# A helical minibinder against a DUF5666 protein, swap by swap

We start with an 87-residue minibinder that lays two helices against its target, a DUF5666 domain-containing protein from Alphaproteobacteria.

Target sequence: MFRFPTYAAAALLGLAWSPAEAHHSFAAFFEGSQTIKLTGKVTAFRFTNPHGIIAFDVTGPDGKVKQWAAETNSPAVLMRRGWTRMSVKPGDTITVEGWPSRDGKPYLRLRQASDAGGKPIGSAPFGQADEK

Starting design: LPPLTEEQNRAMEAYLRQLQPIFDLVYRAFRVAARQYARALREAGADPERRRLAYLWYLYDLQEIQADAQELNEDIAEFYRRLRAQQ

This is the structural model for those sequences.
């Protein structure tokens, strides 16, 4: 059996990273200079490692529907912020704020989500890993 | 530093026990990220650009999981400091 707290502490010391290749990994995939905010209807919520995924449909001003995905932090962080598998369900109206992908695909890294009433889901917004 | 009292040790132990499921999820996240990387390398074969992209995604996953673990360790350190302030 493994001693998980010990391995977590060792991981904090950066033993799992290559410094020359790891810095700014967030910036390689996401536009960290600004966030976007989208409102849509949830189609799925995957509460999985290493990231959760919220799939949702956004209706544009032209009436066309575009399928988006918001990448969340891991289940460990989600649980610490008060999320459960039931925090977001298919059919829910959700507003997400996050950093869009650099490749222009309908994909973002979640900063904060709100329910239909504008109430934040979870106890705090998520940060960029590069800024920690 | 003086040692924690027996009561303070019990409080710390109870706190860490409550965190055990969260530590298990962090450990699992590292293992899953490694498996996904190994799969991406197999799918990339000898293509150097696809192999580099797989590696960059792996580093991103590790950076995110390590930041999550660091936040948890800071919470533990803060809990410990609050216990000691009661002495």
């Amino acid at each position: 059996m493994f001693r998980f707290p010990t391995y977590a502490a060792a991981a904090l010391l950066g033993l799992a990273w290559s410094p020359a290749e790891a810095h700014h990994s967030f910036a390689a995939f996401f536009e960290g200079s600004q966030t976007i905010k989208l409102t849509g209807k949830v189609t799925a919520f995957r509460f999985t490692n290493p990231h959760g995924i919220i799939a949702f449909d956004v209706t544009g001003p032209d009436g066309k529907v575009k399928q988006w995905a918001a990448e969340t932090n891991s289940p460990a962080v989600l649980m610490r912020r008060g999320w459960t598998r039931m925090s977001v369900k298919p059919g829910d109206t959700i507003t997400v704020e996050g950093w869009p992908s650099r490749d222009g695909k309908p994909y973002l890294r979640l900063r904060q989500a709100s329910d239909a009433g504008g109430k934040p889901i979870g106890s705090a917004p998520f940060g960029q890993a590069d800024e920690k | 530093l003086p040692p924690l009292t027996e009561e303070q040790n019990r409080a710390m132990e109870a706190y860490l026990r409550q965190l055990q499921p969260i530590f298990d999820l962090v450990y699992r996240a590292f293992r899953v990220a490694a498996r996904q990387y190994a799969r991406a390398l197999r799918e990339a074969g000898a293509d150097p650009e696809r192999r580099r992209l797989a590696y960059l995604w792996y580093l991103y996953d590790l950076q995110e999981i390590q930041a999550d673990a660091q936040e948890l360790n800071e919470d533990i350190a803060e809990f410990y400091r609050r216990l000691r302030a009661q002495q």

The binder's first helix rests on the target's Asn49 loop and the helix carrying Pro75, Ala76 and Met79. Its second helix covers an aromatic patch around target Phe29, then presents acidic side chains to target Arg109, Arg80 and Arg81. Every structure and outcome here is computed, so experiments might tell a different story. Each mutant is built on the running best and compared with it.

## Along the second helix

Let's begin with p.Glu71Arg, which is predicted to bind far worse. The binder's Glu71 forms salt bridges with target Arg80, Arg81 and Lys132. The arginine mutant cannot be placed reliably, but a positive charge facing that cluster would probably be repelled.

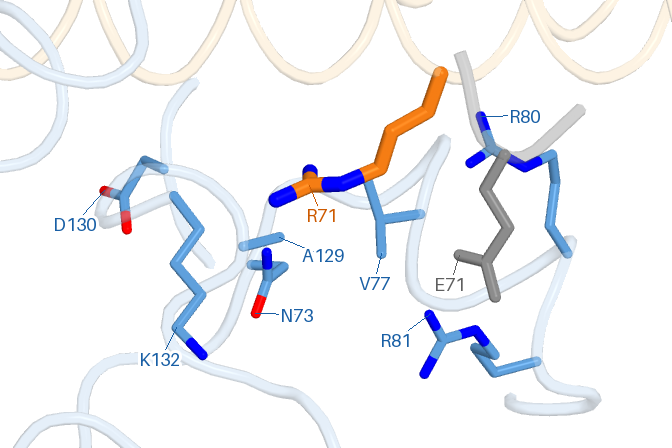
The p.Glu71Arg swap, with the old side chain gray, the new one orange, and target residues including Arg80, Arg81 and Lys132 blue. Only one of the repeated predictions is pictured each time, with dashes for its possible hydrogen bonds; only those that persist from model to model count as bonds in the text.

With p.Glu71Tyr, predicted affinity decreases. Again the pose is uncertain. A reasonable reading of both mutants is that giving up the salt bridges is costly, and reversing the charge costs more. We keep the glutamate.

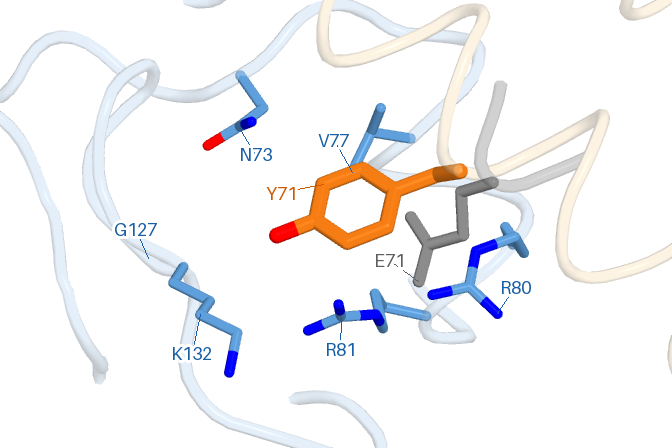
The p.Glu71Tyr swap beside target Arg80, Arg81 and Lys132.

Next, p.Ala67Val leaves predicted affinity about the same. The binder's alanine sits against target Ala129, which the larger valine only grazes. The extra bulk finds no new partner, and the starting design remains the running best.

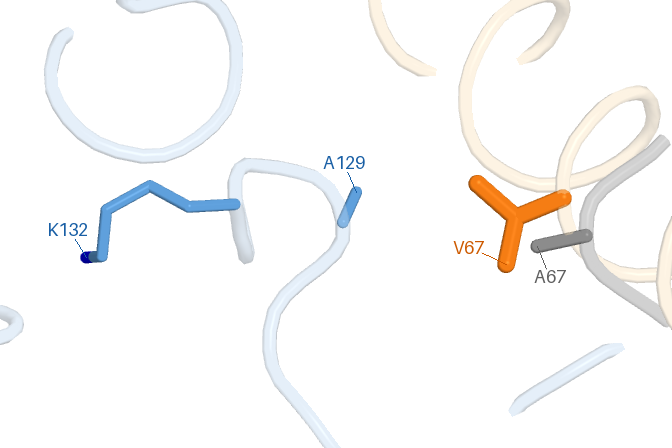
The p.Ala67Val swap with target Ala129 and Lys132.

The double mutant p.Trp57Arg/p.Leu59Asn is predicted to bind better. Binder Arg57 lies against target Phe29, as the tryptophan does, and adds a hydrogen bond to target His51 and a salt bridge to the target's own Glu71. Binder Asn59 gives up leucine's contact with target Glu21 and just brushes Ser25. Meanwhile, binder Leu53 loses its packing against target Phe29, and binder Tyr60 lets go of target Glu71. We cannot divide the credit, and both swaps go forward.

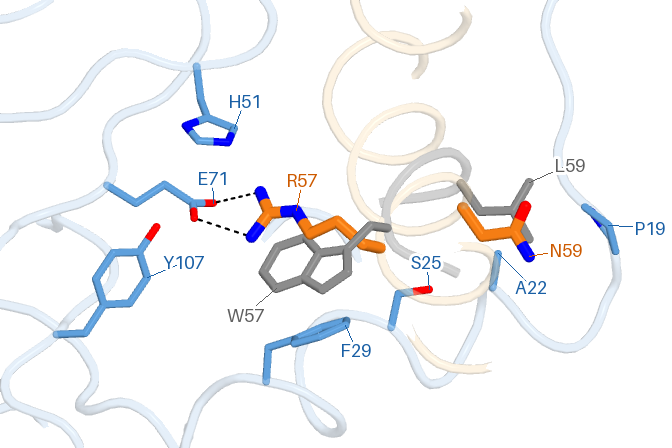
The p.Trp57Arg/p.Leu59Asn pair with target Ser25, Phe29, His51 and Glu71.

## The first helix and its neighbors

On the first helix, p.Arg28Glu is superior by the score. The binder's arginine hardly reaches target Asn49, whereas glutamate hydrogen-bonds to it, and the backbone of binder Leu25 now does too. A carboxylate is a good acceptor for an asparagine amide, which may help secure this loop. Glu28 joins the running best.

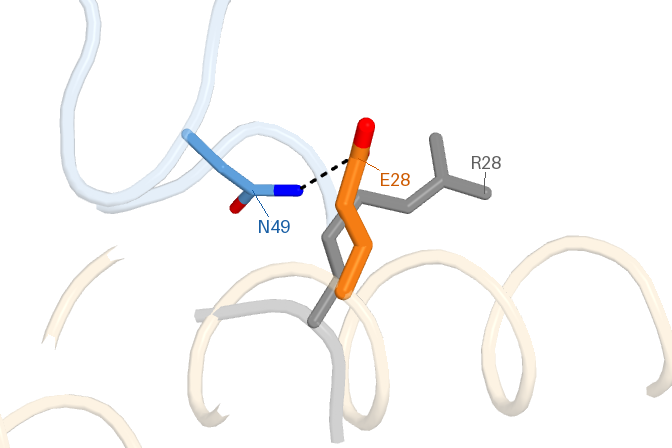
The p.Arg28Glu swap next to target Asn49.

Predicted affinity decreases sharply with p.Val26Pro. The binder's valine only skims target Ala76; proline meets target Tyr7, and binder Phe23 picks up target Pro5. Those contacts don't explain the loss. More likely, proline disturbs the first helix, since it lacks the backbone hydrogen that helical bonding needs. Valine stays.

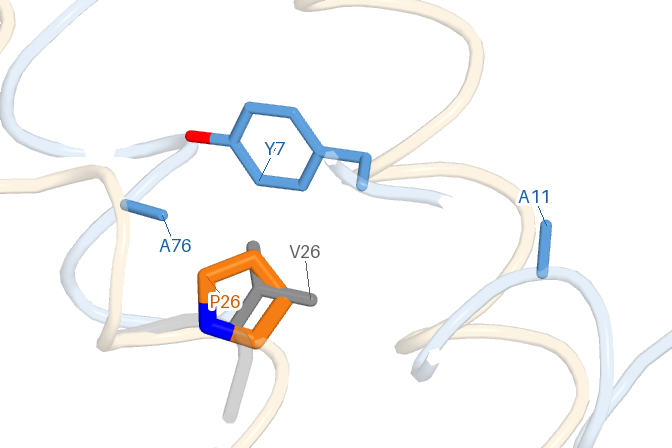
The p.Val26Pro swap with target Tyr7, Ala11 and Ala76.

For p.Gln20Trp, the score is essentially unchanged. Binder Gln20 has no consistent partner at this stage. Tryptophan leans on target Arg3, and binder Gln63 gains contact with target Trp17. So added contacts need not bring a predicted benefit, and we keep the glutamine.

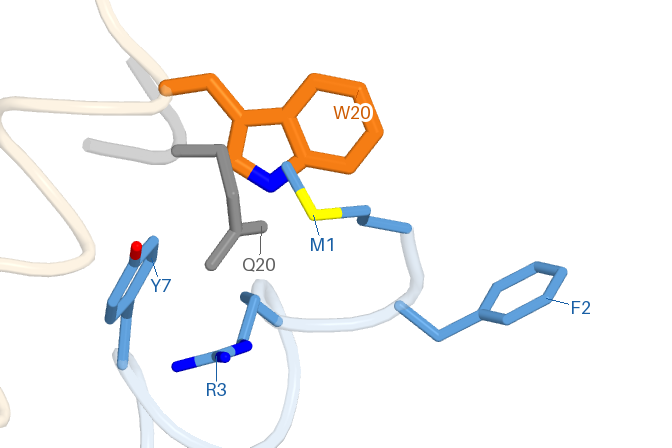
The p.Gln20Trp swap near target Phe2, Arg3 and Tyr7.

Now take p.Leu25Ala/p.Tyr60Arg, which is far inferior by the score. In the running best, binder Leu25 rests on target Pro75 and Ala76, while Tyr60, on the second helix, fits against target Ser25, Phe26 and Phe30 and hydrogen-bonds to Arg109. The mutant has no dependable pose. Lost packing or a new positive charge near target Arg109 could be responsible, and neither swap is kept.

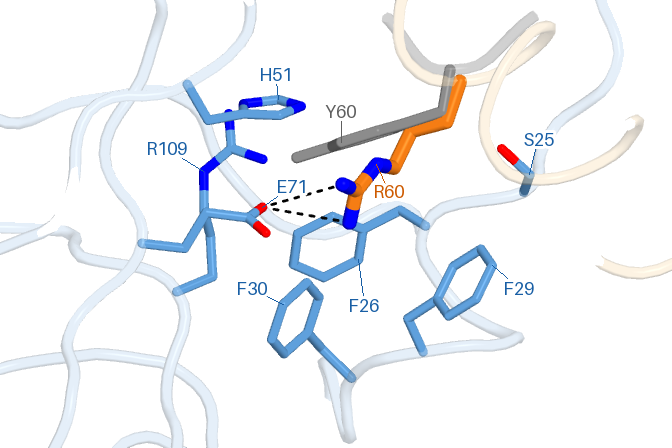
The p.Tyr60Arg swap amid target Ser25, Phe26, Phe29, Phe30 and Arg109.

With p.Ile22Leu, predicted affinity increases. Isoleucine on the first helix touches target Met79 and Arg80; leucine keeps only Met79. Elsewhere, binder Asp68 recovers a hydrogen bond to target Asn73 seen in the starting design. Perhaps leucine, which suits helices better, lets the binder settle differently, though the contacts don't establish that. We carry Leu22 forward.

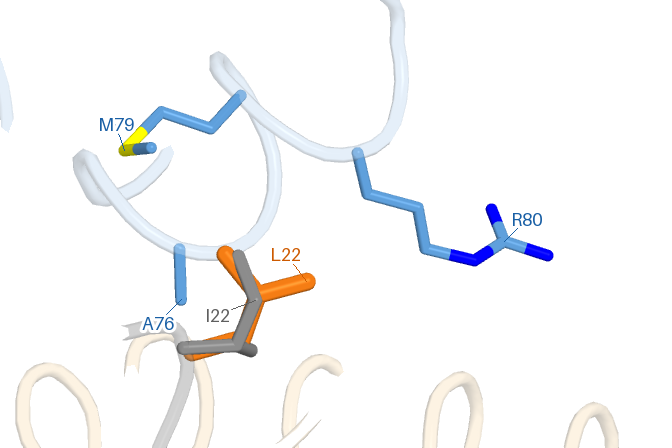
The p.Ile22Leu swap against target Ala76, Met79 and Arg80.

## Around the target's Arg109 and Asn49

Back on the second helix, p.Glu64Gln is predicted to bind about as well as the running best. Binder Glu64 makes a salt bridge to target Arg109, touches Ala129 and hydrogen-bonds to its backbone. Glutamine offers just a hydrogen bond to Arg109, so a neutral polar partner seems sufficient. With nothing gained, glutamate stays.

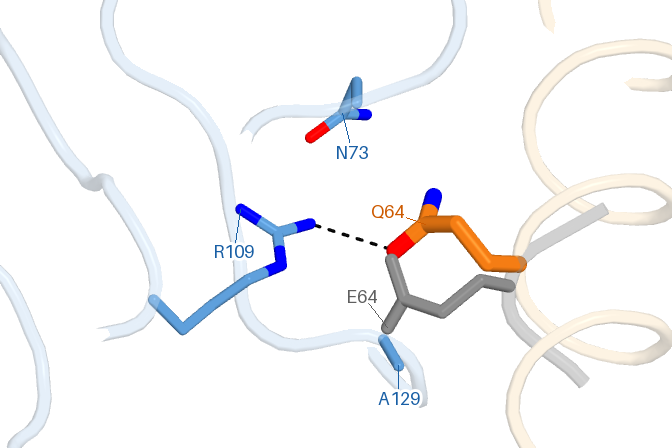
The p.Glu64Gln swap with target Asn73, Arg109 and Ala129.

The mutant p.Arg57His comes out roughly level by the score. Histidine keeps the contact with target Phe29 but loses arginine's bonds to target His51 and Glu71, while binder Tyr60 returns to that glutamate. This cautions us against attributing the earlier double mutant's gain to its salt bridge. Arg57 remains in place.

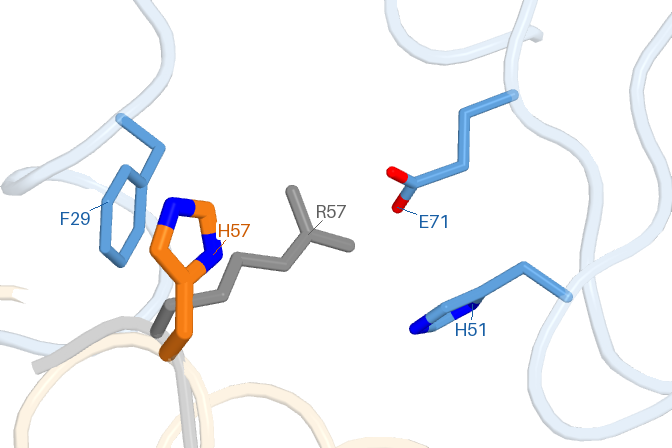
The p.Arg57His swap beside target Phe29, His51 and Glu71.

Together, p.Leu25Tyr/p.Glu64Lys bring a large decrease in predicted affinity. Binder Tyr25 retains leucine's contacts and adds target Met79. Binder Lys64 finds a salt bridge with target Glu71, but puts its positive charge close to Arg109. Repulsion would fit the tolerance of neutral glutamine here, although the bulky tyrosine may also contribute. We take neither.

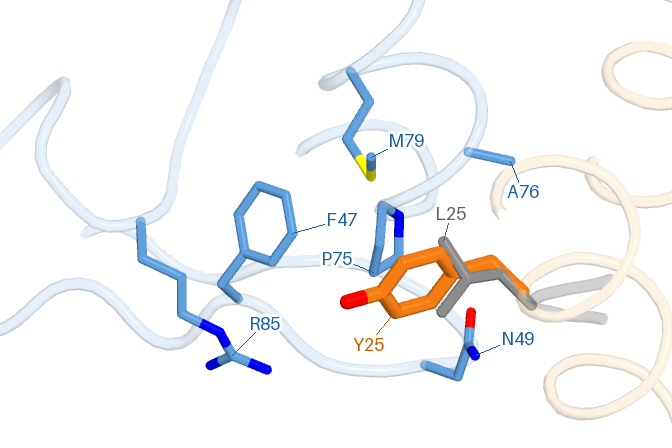
The p.Leu25Tyr swap with target Asn49, Pro75, Ala76 and Met79.

The pair p.Leu25Ala/p.Asp75Glu is predicted to bind much worse. Binder Ala25 keeps target Ala76 but loses Pro75 and the backbone bond to Asn49. Hydrogen bonds from binder Glu28 to target Asn49 and from binder Asp68 to target Asn73 also disappear. On the second helix, Glu75 preserves the salt bridge to target Arg80, though not the packing. Suspicion falls on the alanine, but it is never tested alone. The running best stands.

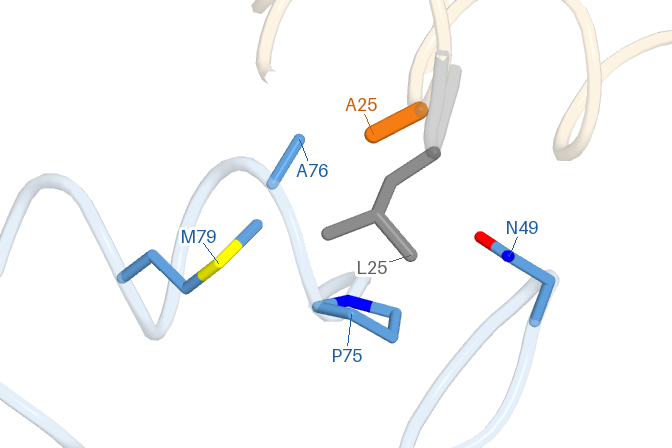
The p.Leu25Ala swap facing target Asn49, Pro75, Ala76 and Met79.

## The aromatic patch and the Trp17 loop

Consider p.Ala29Thr/p.Tyr60Ala: it is greatly inferior by the score. Binder Thr29 keeps alanine's contact with target Asn49, hydrogen-bonds to it and reaches Pro50. Binder Ala60, however, holds only target Ser25, abandoning Phe26, Phe29, Phe30 and Arg109. The pose shifts, binder Arg57 approaches the like charge of target Arg109, and binder Leu25 and Glu28 lose their bonds to Asn49. Uncovering the aromatic patch is a plausible cause, though threonine could share the blame. Both swaps are dropped.

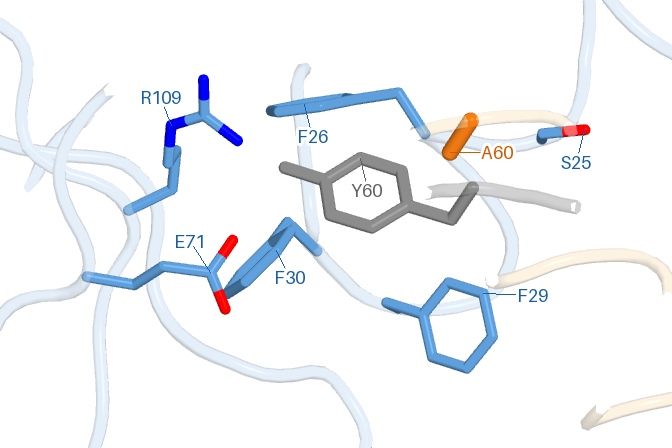
The p.Tyr60Ala swap with target Ser25, Phe26, Phe29, Phe30 and Arg109.

Predicted affinity hardly moves with p.Gln66Ser. Glutamine on the second helix lies against target Trp17, while the shorter serine makes no lasting contact. That interaction looks dispensable, but the running best keeps Gln66.

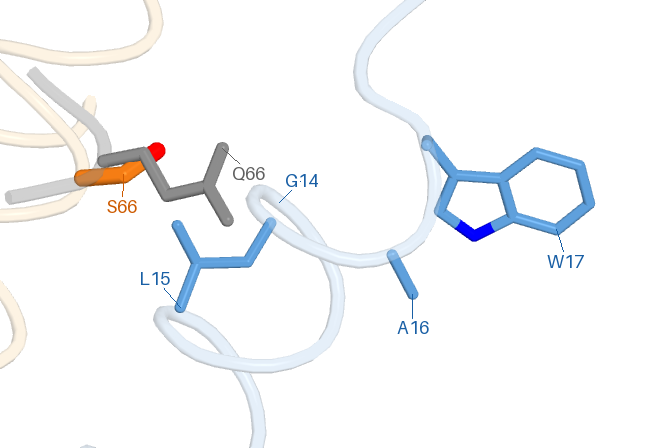
The p.Gln66Ser swap by the target loop from Gly14 to Trp17.

With p.Leu53Val, we get a near tie by the score. Either side chain on the second helix only brushes target Phe29, so there is probably little to lose by shortening it. Leucine stays.

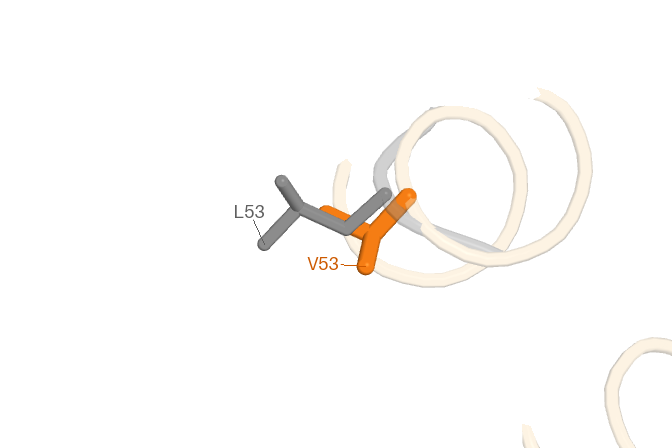
The p.Leu53Val swap, with no target residue near enough to be drawn.

## The interface as a whole

The overall best carries p.Ile22Leu/p.Arg28Glu/p.Trp57Arg/p.Leu59Asn. It is predicted to bind far better than the starting design, with a confidently modelled interface.

Its sequence: LPPLTEEQNRAMEAYLRQLQPLFDLVYEAFRVAARQYARALREAGADPERRRLAYLRYNYDLQEIQADAQELNEDIAEFYRRLRAQQ

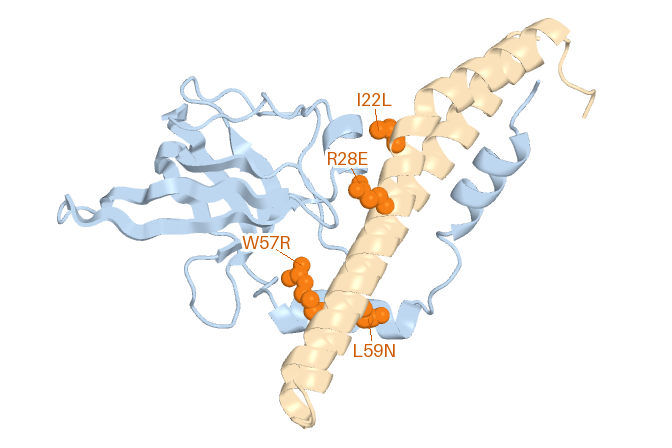
The final complex, with the target pale blue, the binder pale orange, and side chains that differ from the start as orange spheres.

So what does this target want? On the second helix, the predictions favor an acid at binder position 71, facing target Arg80 and Arg81, with binder Asp68 and Asp75 making polar contacts nearby. Position 64 accepts glutamate or glutamine opposite target Arg109, and position 57 accepts arginine or histidine over target Phe29, both alongside binder Asn59. On the first helix, they favor leucine at 22 against target Met79 and glutamate at 28 beside target Asn49.

They also favor keeping binder Tyr60 on the aromatic patch and Leu25 against target Pro75 and Ala76, though that evidence comes only from paired swaps. Binder positions 20, 53, 66 and 67 tolerate the replacements tried. What the predictions discourage is proline within the first helix, loss of the negative charge at 71 and, more tentatively, small side chains at 25 or 60 and positive charges crowding target Arg109.